Interviewer: The target is an HD domain-containing protein from Bacillota. Its site mixes charged and polar side chains with exposed hydrocarbon, so a binder has to compete with water for a chemically uneven surface.

The target sequence is: MDQLKNTNTLFHTNDYQNYLKKIETCEVNRPFCRHDIDHFLSVARIASIKTMEAGLNFSRDLIYTTALLHDIGRFVQYQDKTPHEIASHQLAIPLLKTLDYTDDQNNLILEAILNHRNPKAKGFSQIVYQSDKLSRACFCCPVETECDWSREKKNLTIVY

The starting minibinder, 64 residues long, is: QWKRYSPEEIEAFKKSPAYRRFQEKGDVEFAREGAQEFGMSEPEFLQFLFQALPWYDEREERAQ

A model of the two together, with the target as the first chain:
Amino acid sequence: MDQLKNTNTLFHTNDYQNYLKKIETCEVNRPFCRHDIDHFLSVARIASIKTMEAGLNFSRDLIYTTALLHDIGRFVQYQDKTPHEIASHQLAIPLLKTLDYTDDQNNLILEAILNHRNPKAKGFSQIVYQSDKLSRACFCCPVETECDWSREKKNLTIVY
Amino acid sequence: QWKRYSPEEIEAFKKSPAYRRFQEKGDVEFAREGAQEFGMSEPEFLQFLFQALPWYDEREERAQ
Repeated sequence: MDQLKNTNTLFHTNDYQNYLKKIETCEVNRPFCRHDIDHFLSVARIASIKTMEAGLNFSRDLIYTTALLHDIGRFVQYQDKTPHEIASHQLAIPLLKTLDYTDDQNNLILEAILNHRNPKAKGFSQIVYQSDKLSRACFCCPVETECDWSREKKNLTIVY
Repeated sequence: QWKRYSPEEIEAFKKSPAYRRFQEKGDVEFAREGAQEFGMSEPEFLQFLFQALPWYDEREERAQ
């Protein structure tokens, strides 16, 4: 039983690994929250919990694939200021073609990537948006007081 | 390459059926139709759309 078949195929794709390295390189001196596999897995785990709490039936593979893709365009934003939602969406299209999702599932993933900063997102995109915000451990962040997030946005207690 | 659009272009877009469809559904499955409506490629249309969105703020990305 391969619960994360597409997610693991994606992770081991040469292009995906290259994008992760490009983000890491751009962020080597970043004082704030970084965008790496630990962040992506945190989003995936929280989104899985929220899906179960809501009684929704999004598969774990779908959730994890979306989380692994949602910020892969960050290096493009550092290069030329393209919003990372747009860049991640554009990079995700060819990556999804190597996976075993239906057209409806691909559209769901791409929509969630594009809307992962949208506070008015609905359905699957809403879960991804909320999980991304909840993924940051502001309660132990060494630069919490320097962070531009409002106190309402910050996770100052353990919630997930 | 990030293209900037004028305030007039943004305001005209906000009155369009494509913008209204996006606001109502919160998805971009209509990107092809929106791109055709405005004579753009789909990537160009997405850049146009994002400049019209109320939650987009380049400054927030510095802390994230």

What kind of evidence ranks its variants?

Designer: All structures and outcomes here are computed, with a model's assessment of the interface standing in for an assay. Each variant is built on the best design so far and compared with it.

Interviewer: What does A63V/Q64I do at the binder's tail?

Designer: Predicted affinity is about unchanged. Both loop positions become more hydrophobic, but the binder has no reliable placement before or after, so there are no contacts to interpret. The starting design stays.

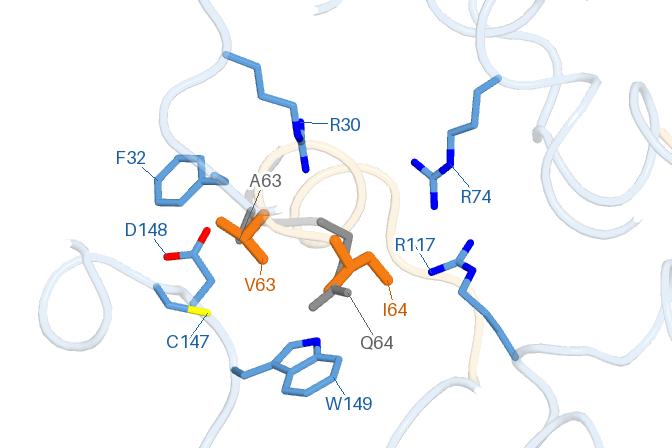
A63V/Q64I with target R30, F32 and R117; old side chains are gray, new ones orange and target residues blue. Here and below, any dashes link polar atoms that lie close in one sampled model; a bond that most other predictions lack is treated as absent in the text.

Interviewer: And A31L, in the third helix?

Designer: The modelled interface improves, and the mutation is kept. The binder now takes a defined position, with its L31 just grazing target L114. So light a contact hardly explains the gain; leucine may also steady the binder's own helices.

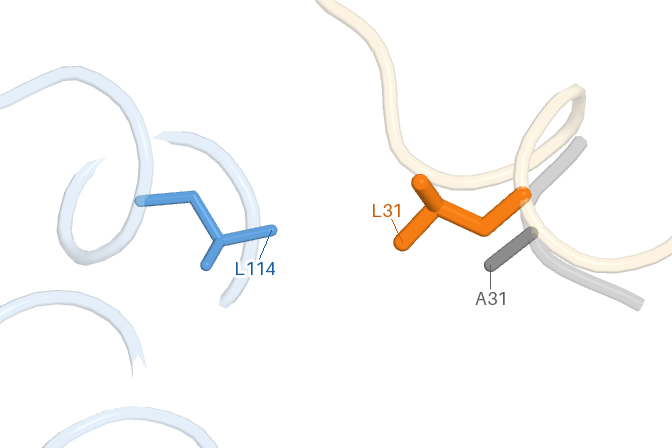
A31L beside target L114.

Interviewer: What about F50R, in the fourth helix?

Designer: Predicted affinity falls sharply. Binder F50 lies against target P83, E85, I86 and L114, whereas the arginine variant cannot be placed reliably. Despite the nearby glutamate, this largely nonpolar patch probably suits a ring better than a charge.

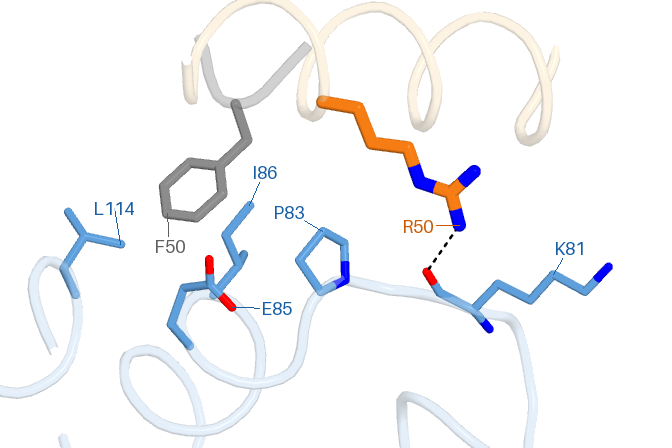
F50R with target P83, E85, I86 and L114.

Interviewer: How does D27L/P43E fare, in the third and fourth helices?

Designer: It comes out ahead in the prediction, and both mutations carry forward. Binder D27 only brushes target E111; L27 makes a backbone hydrogen bond to it and rests on target L114, although binder G26 loses its backbone bond to target N115. Position 43 meets target Q90 either way. Replacing an acid near E111 with hydrocarbon plausibly helps, but either mutation could contribute.

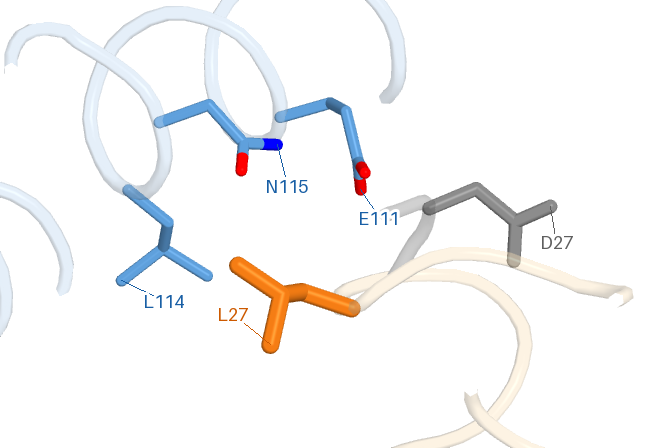
D27L with target E111, L114 and N115.

Interviewer: What happens with L46F/F50R, both in the fourth helix?

Designer: The modelled interface deteriorates badly. Binder L46 nestles against target I86, H89 and L114, adjoining the patch under binder F50, and the variant has no dependable docking. F50R is already damaging alone, so this says little about phenylalanine at 46.

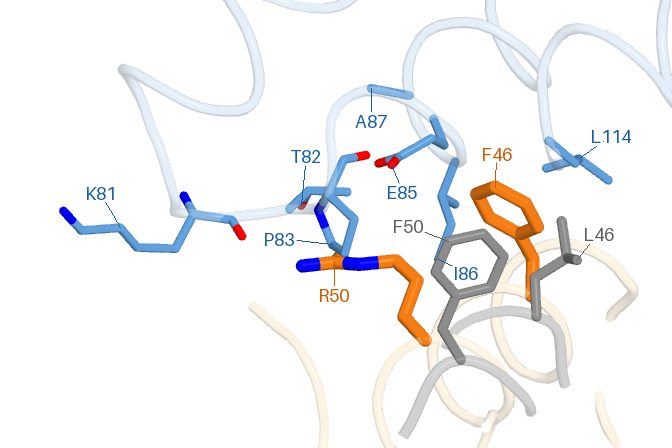
L46F/F50R laid onto the earlier design's pose, with target P83, I86 and L114.

Interviewer: And G26K/E43Q?

Designer: Predicted affinity decreases greatly. Binder G26, in a loop, skims target E111, and binder E43 leans on target Q90; afterwards the binder's position is uncertain. The loop may need glycine's flexibility, but the contacts do not show which mutation matters.

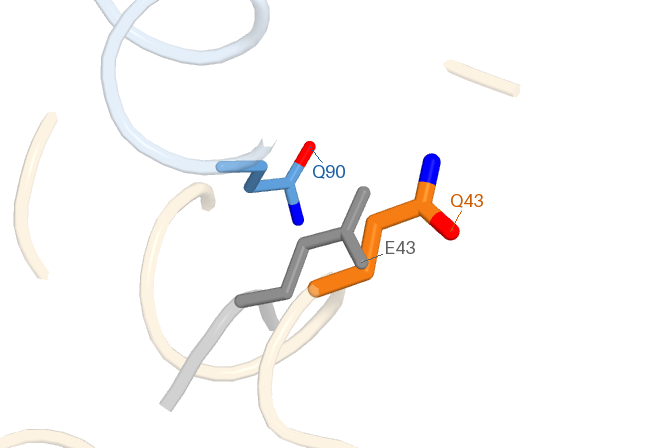
E43Q beside target Q90.

Interviewer: What does L46I/Q64Y give?

Designer: It comes out far behind in the prediction. Binder I46 keeps leucine's partners. Binder Q64 scarcely reaches target R30, while Y64 forms a backbone hydrogen bond to it and lies against target P31 and F32. Yet the binder shifts: its W2 moves from target K81 to I86, and its E43 leaves target Q90. Either isoleucine's branching or the new tail contacts could be responsible.

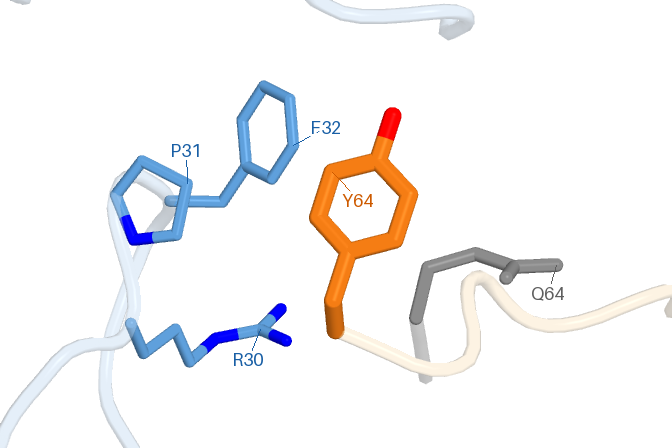
Q64Y with target R30, P31 and F32.

Interviewer: How about F50R/W55Y?

Designer: The pair is predicted to diminish binding severely. Binder W55, in a loop, covers target R117, N118 and P119. With both it and F50 replaced, no trustworthy arrangement emerges, though F50R alone could account for that.

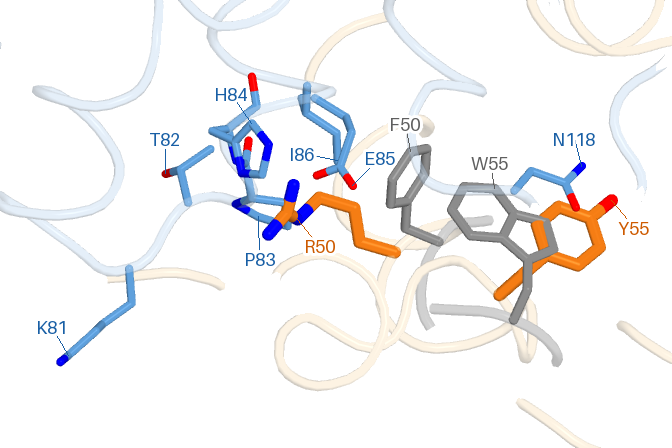
F50R/W55Y laid onto the earlier design's pose, with target P83, I86 and N118.

Interviewer: And L27G?

Designer: Predicted affinity falls steeply. Glycine gives up leucine's contact with target L114, and binder residues 27 and 28 lose their backbone hydrogen bonds to target E111. Binder E29 also ends up near that like charge. A substantial side chain probably seats this end of the helix, while glycine may loosen it.

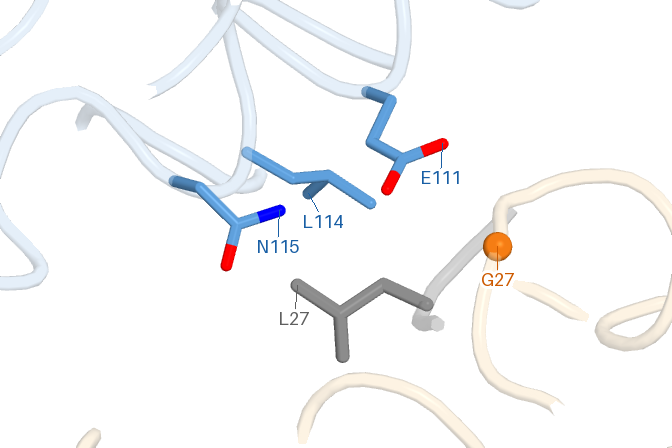
L27G with target E111, L114 and N115.

Interviewer: What comes of Q1A/L27F?

Designer: Predicted affinity rises greatly, making this the best design so far. Binder F27 keeps the backbone bond to target E111 and spreads across E111, L114 and N115, where leucine's packing is limited to L114. At the binder's first position, faint contact with target D80 and T82 becomes a backbone hydrogen bond to D80. The broad ring plausibly covers the target helix better, though the two effects are not separated.

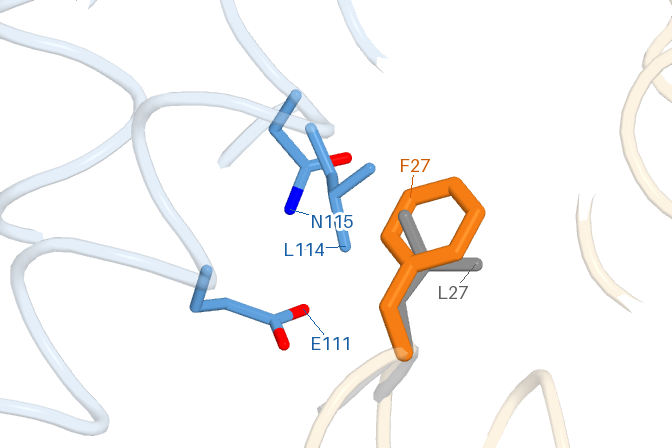
L27F with target E111, L114 and N115.

Interviewer: What about L46E/Q64F?

Designer: The modelled interface deteriorates sharply, leaving no clear binding position. Beforehand, binder Q64 rests on target F32, and binder L46 on target I86, H89 and L114. Burying a carboxylate at 46 is a likely cost, but the tail mutation may contribute.

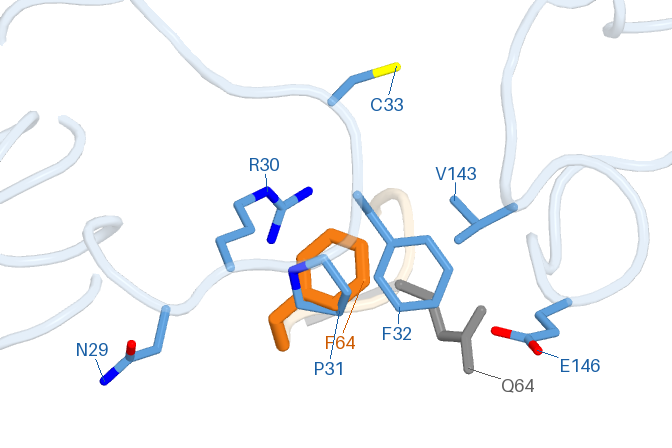
Q64F laid onto the earlier design's pose, with target R30, P31 and F32.

Interviewer: How does W55N do?

Designer: Predicted affinity decreases by a wide margin, and the docking becomes uncertain. Small, polar asparagine presumably cannot replace tryptophan's broad face along the target loop from R117 to P119.

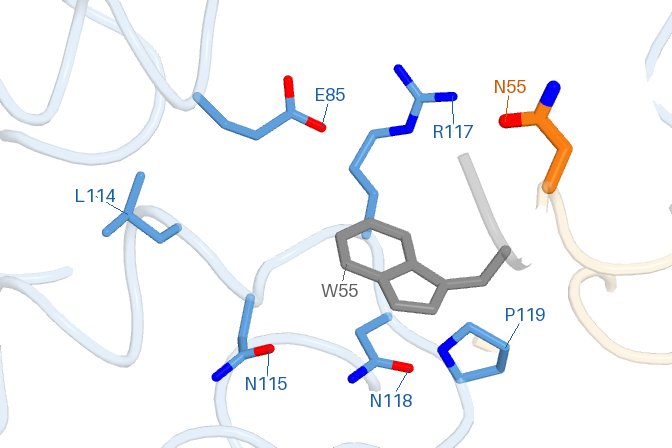
W55N laid onto the earlier design's pose, with target R117, N118 and P119.

Interviewer: And W55Y by itself?

Designer: This too comes out far behind in the prediction, with no reliable placement even though binder F50 is intact. An aromatic ring is apparently not enough for that target loop; the size and shape of the indole seem to matter.

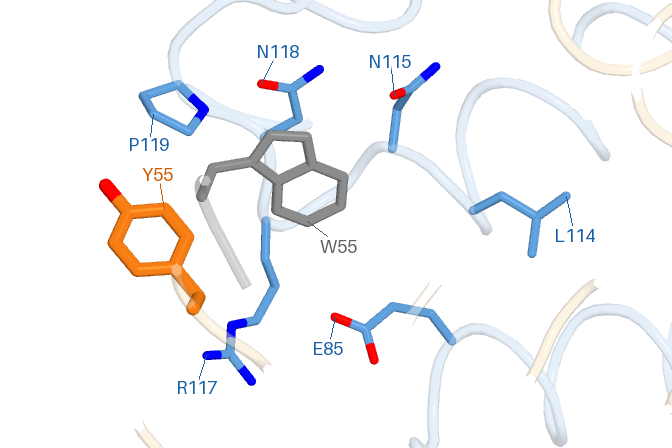
W55Y laid onto the earlier design's pose, with target R117, N118 and P119.

Interviewer: What does L31V/Y56K do?

Designer: It is predicted to diminish binding greatly. Binder L31 now lightly touches target H89, and Y56, in the binder's loop, sits against target P83; the variant has no settled position. Valine is less favorable in helices, and lysine lacks a flat face for proline, so either could be at fault.

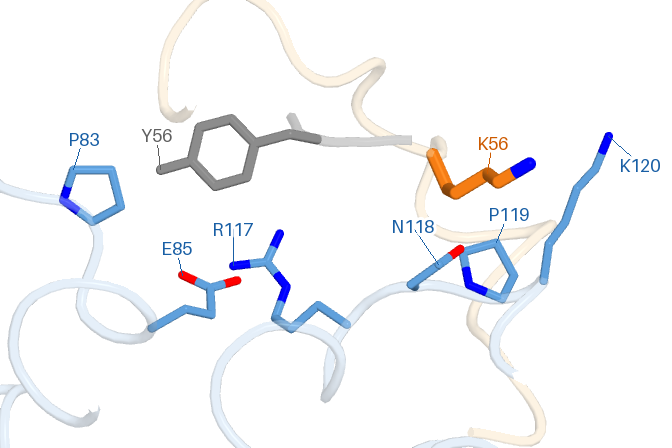
Y56K laid onto the earlier design's pose, with target P83, E85 and R117.

Interviewer: And E61R/Q64K, in the tail?

Designer: Predicted affinity falls a long way, and the complex becomes ill defined. Binder E61 forms salt bridges with target R74 and R117 and hydrogen bonds with Q77 and H84, despite the nearby target E85. Arginine there would probably be repelled. Replacing binder Q64 against target F32 may add to the loss.

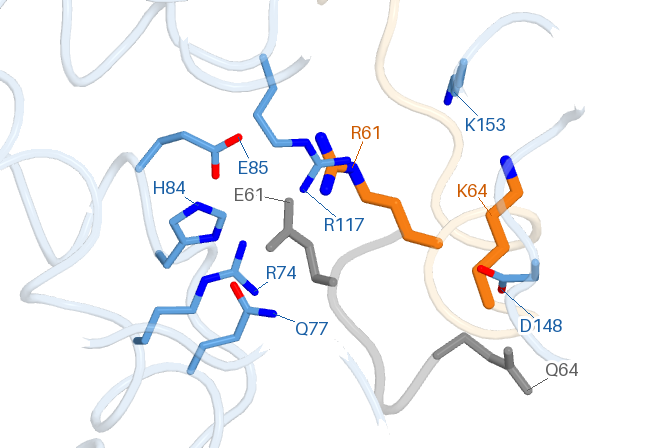
E61R/Q64K laid onto the earlier design's pose, with target R74, Q77, H84 and R117.

Interviewer: How does W2L/F27L fare?

Designer: The modelled interface deteriorates substantially. In the binder's opening loop, W2 spans target K81 and P83, while L2 reaches only K81. Binder L27 retains the backbone bond and target L114, but loses the ring's packing against E111 and N115. Reduced coverage at either position could explain the result.

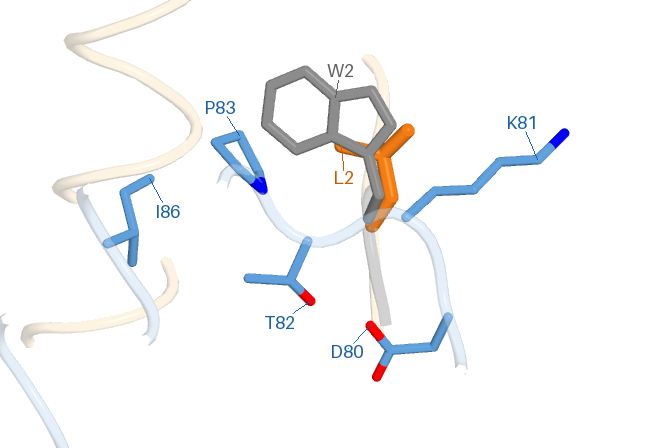
W2L with target K81 and P83.

Interviewer: Which design is best overall?

Designer: The one carrying Q1A/D27F/A31L/P43E relative to the start. It comes out far ahead of the starting design in the prediction, with a confidently modelled interface.

Its sequence is: AWKRYSPEEIEAFKKSPAYRRFQEKGFVEFLREGAQEFGMSEEEFLQFLFQALPWYDEREERAQ

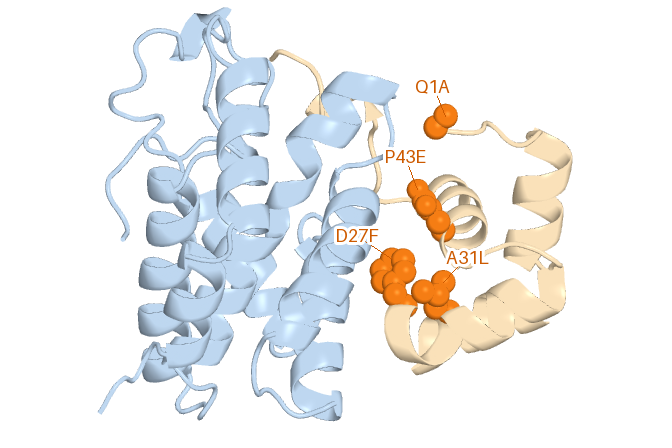
The whole final complex, with the target pale blue, the binder pale orange and side chains that differ from the start as orange spheres.

Interviewer: So what does this target want from a binder?

Designer: The predictions favor nonpolar cover over target P83, I86 and L114, supplied by binder F50 and L46. They also favor a large hydrophobic residue at binder position 27, phenylalanine in the best design, with residues 27 and 28 making backbone hydrogen bonds to target E111. Leucine is preferred to alanine at binder position 31, and tryptophan to tyrosine or asparagine at 55.

Around that center, the best design sets its aromatic W2 and Y56 against target P83, its acidic E61 against target R74 and R117, and its E60 against target K153. These roles, like that of L46, are inferred from contacts or paired mutations.

The clearest things to avoid in the binder are arginine at 50, glycine at 27 and a smaller side chain at 55. With less certainty, the predictions also argue against replacing L46, reversing the charge at 61 or shrinking the rings at 2 and 27.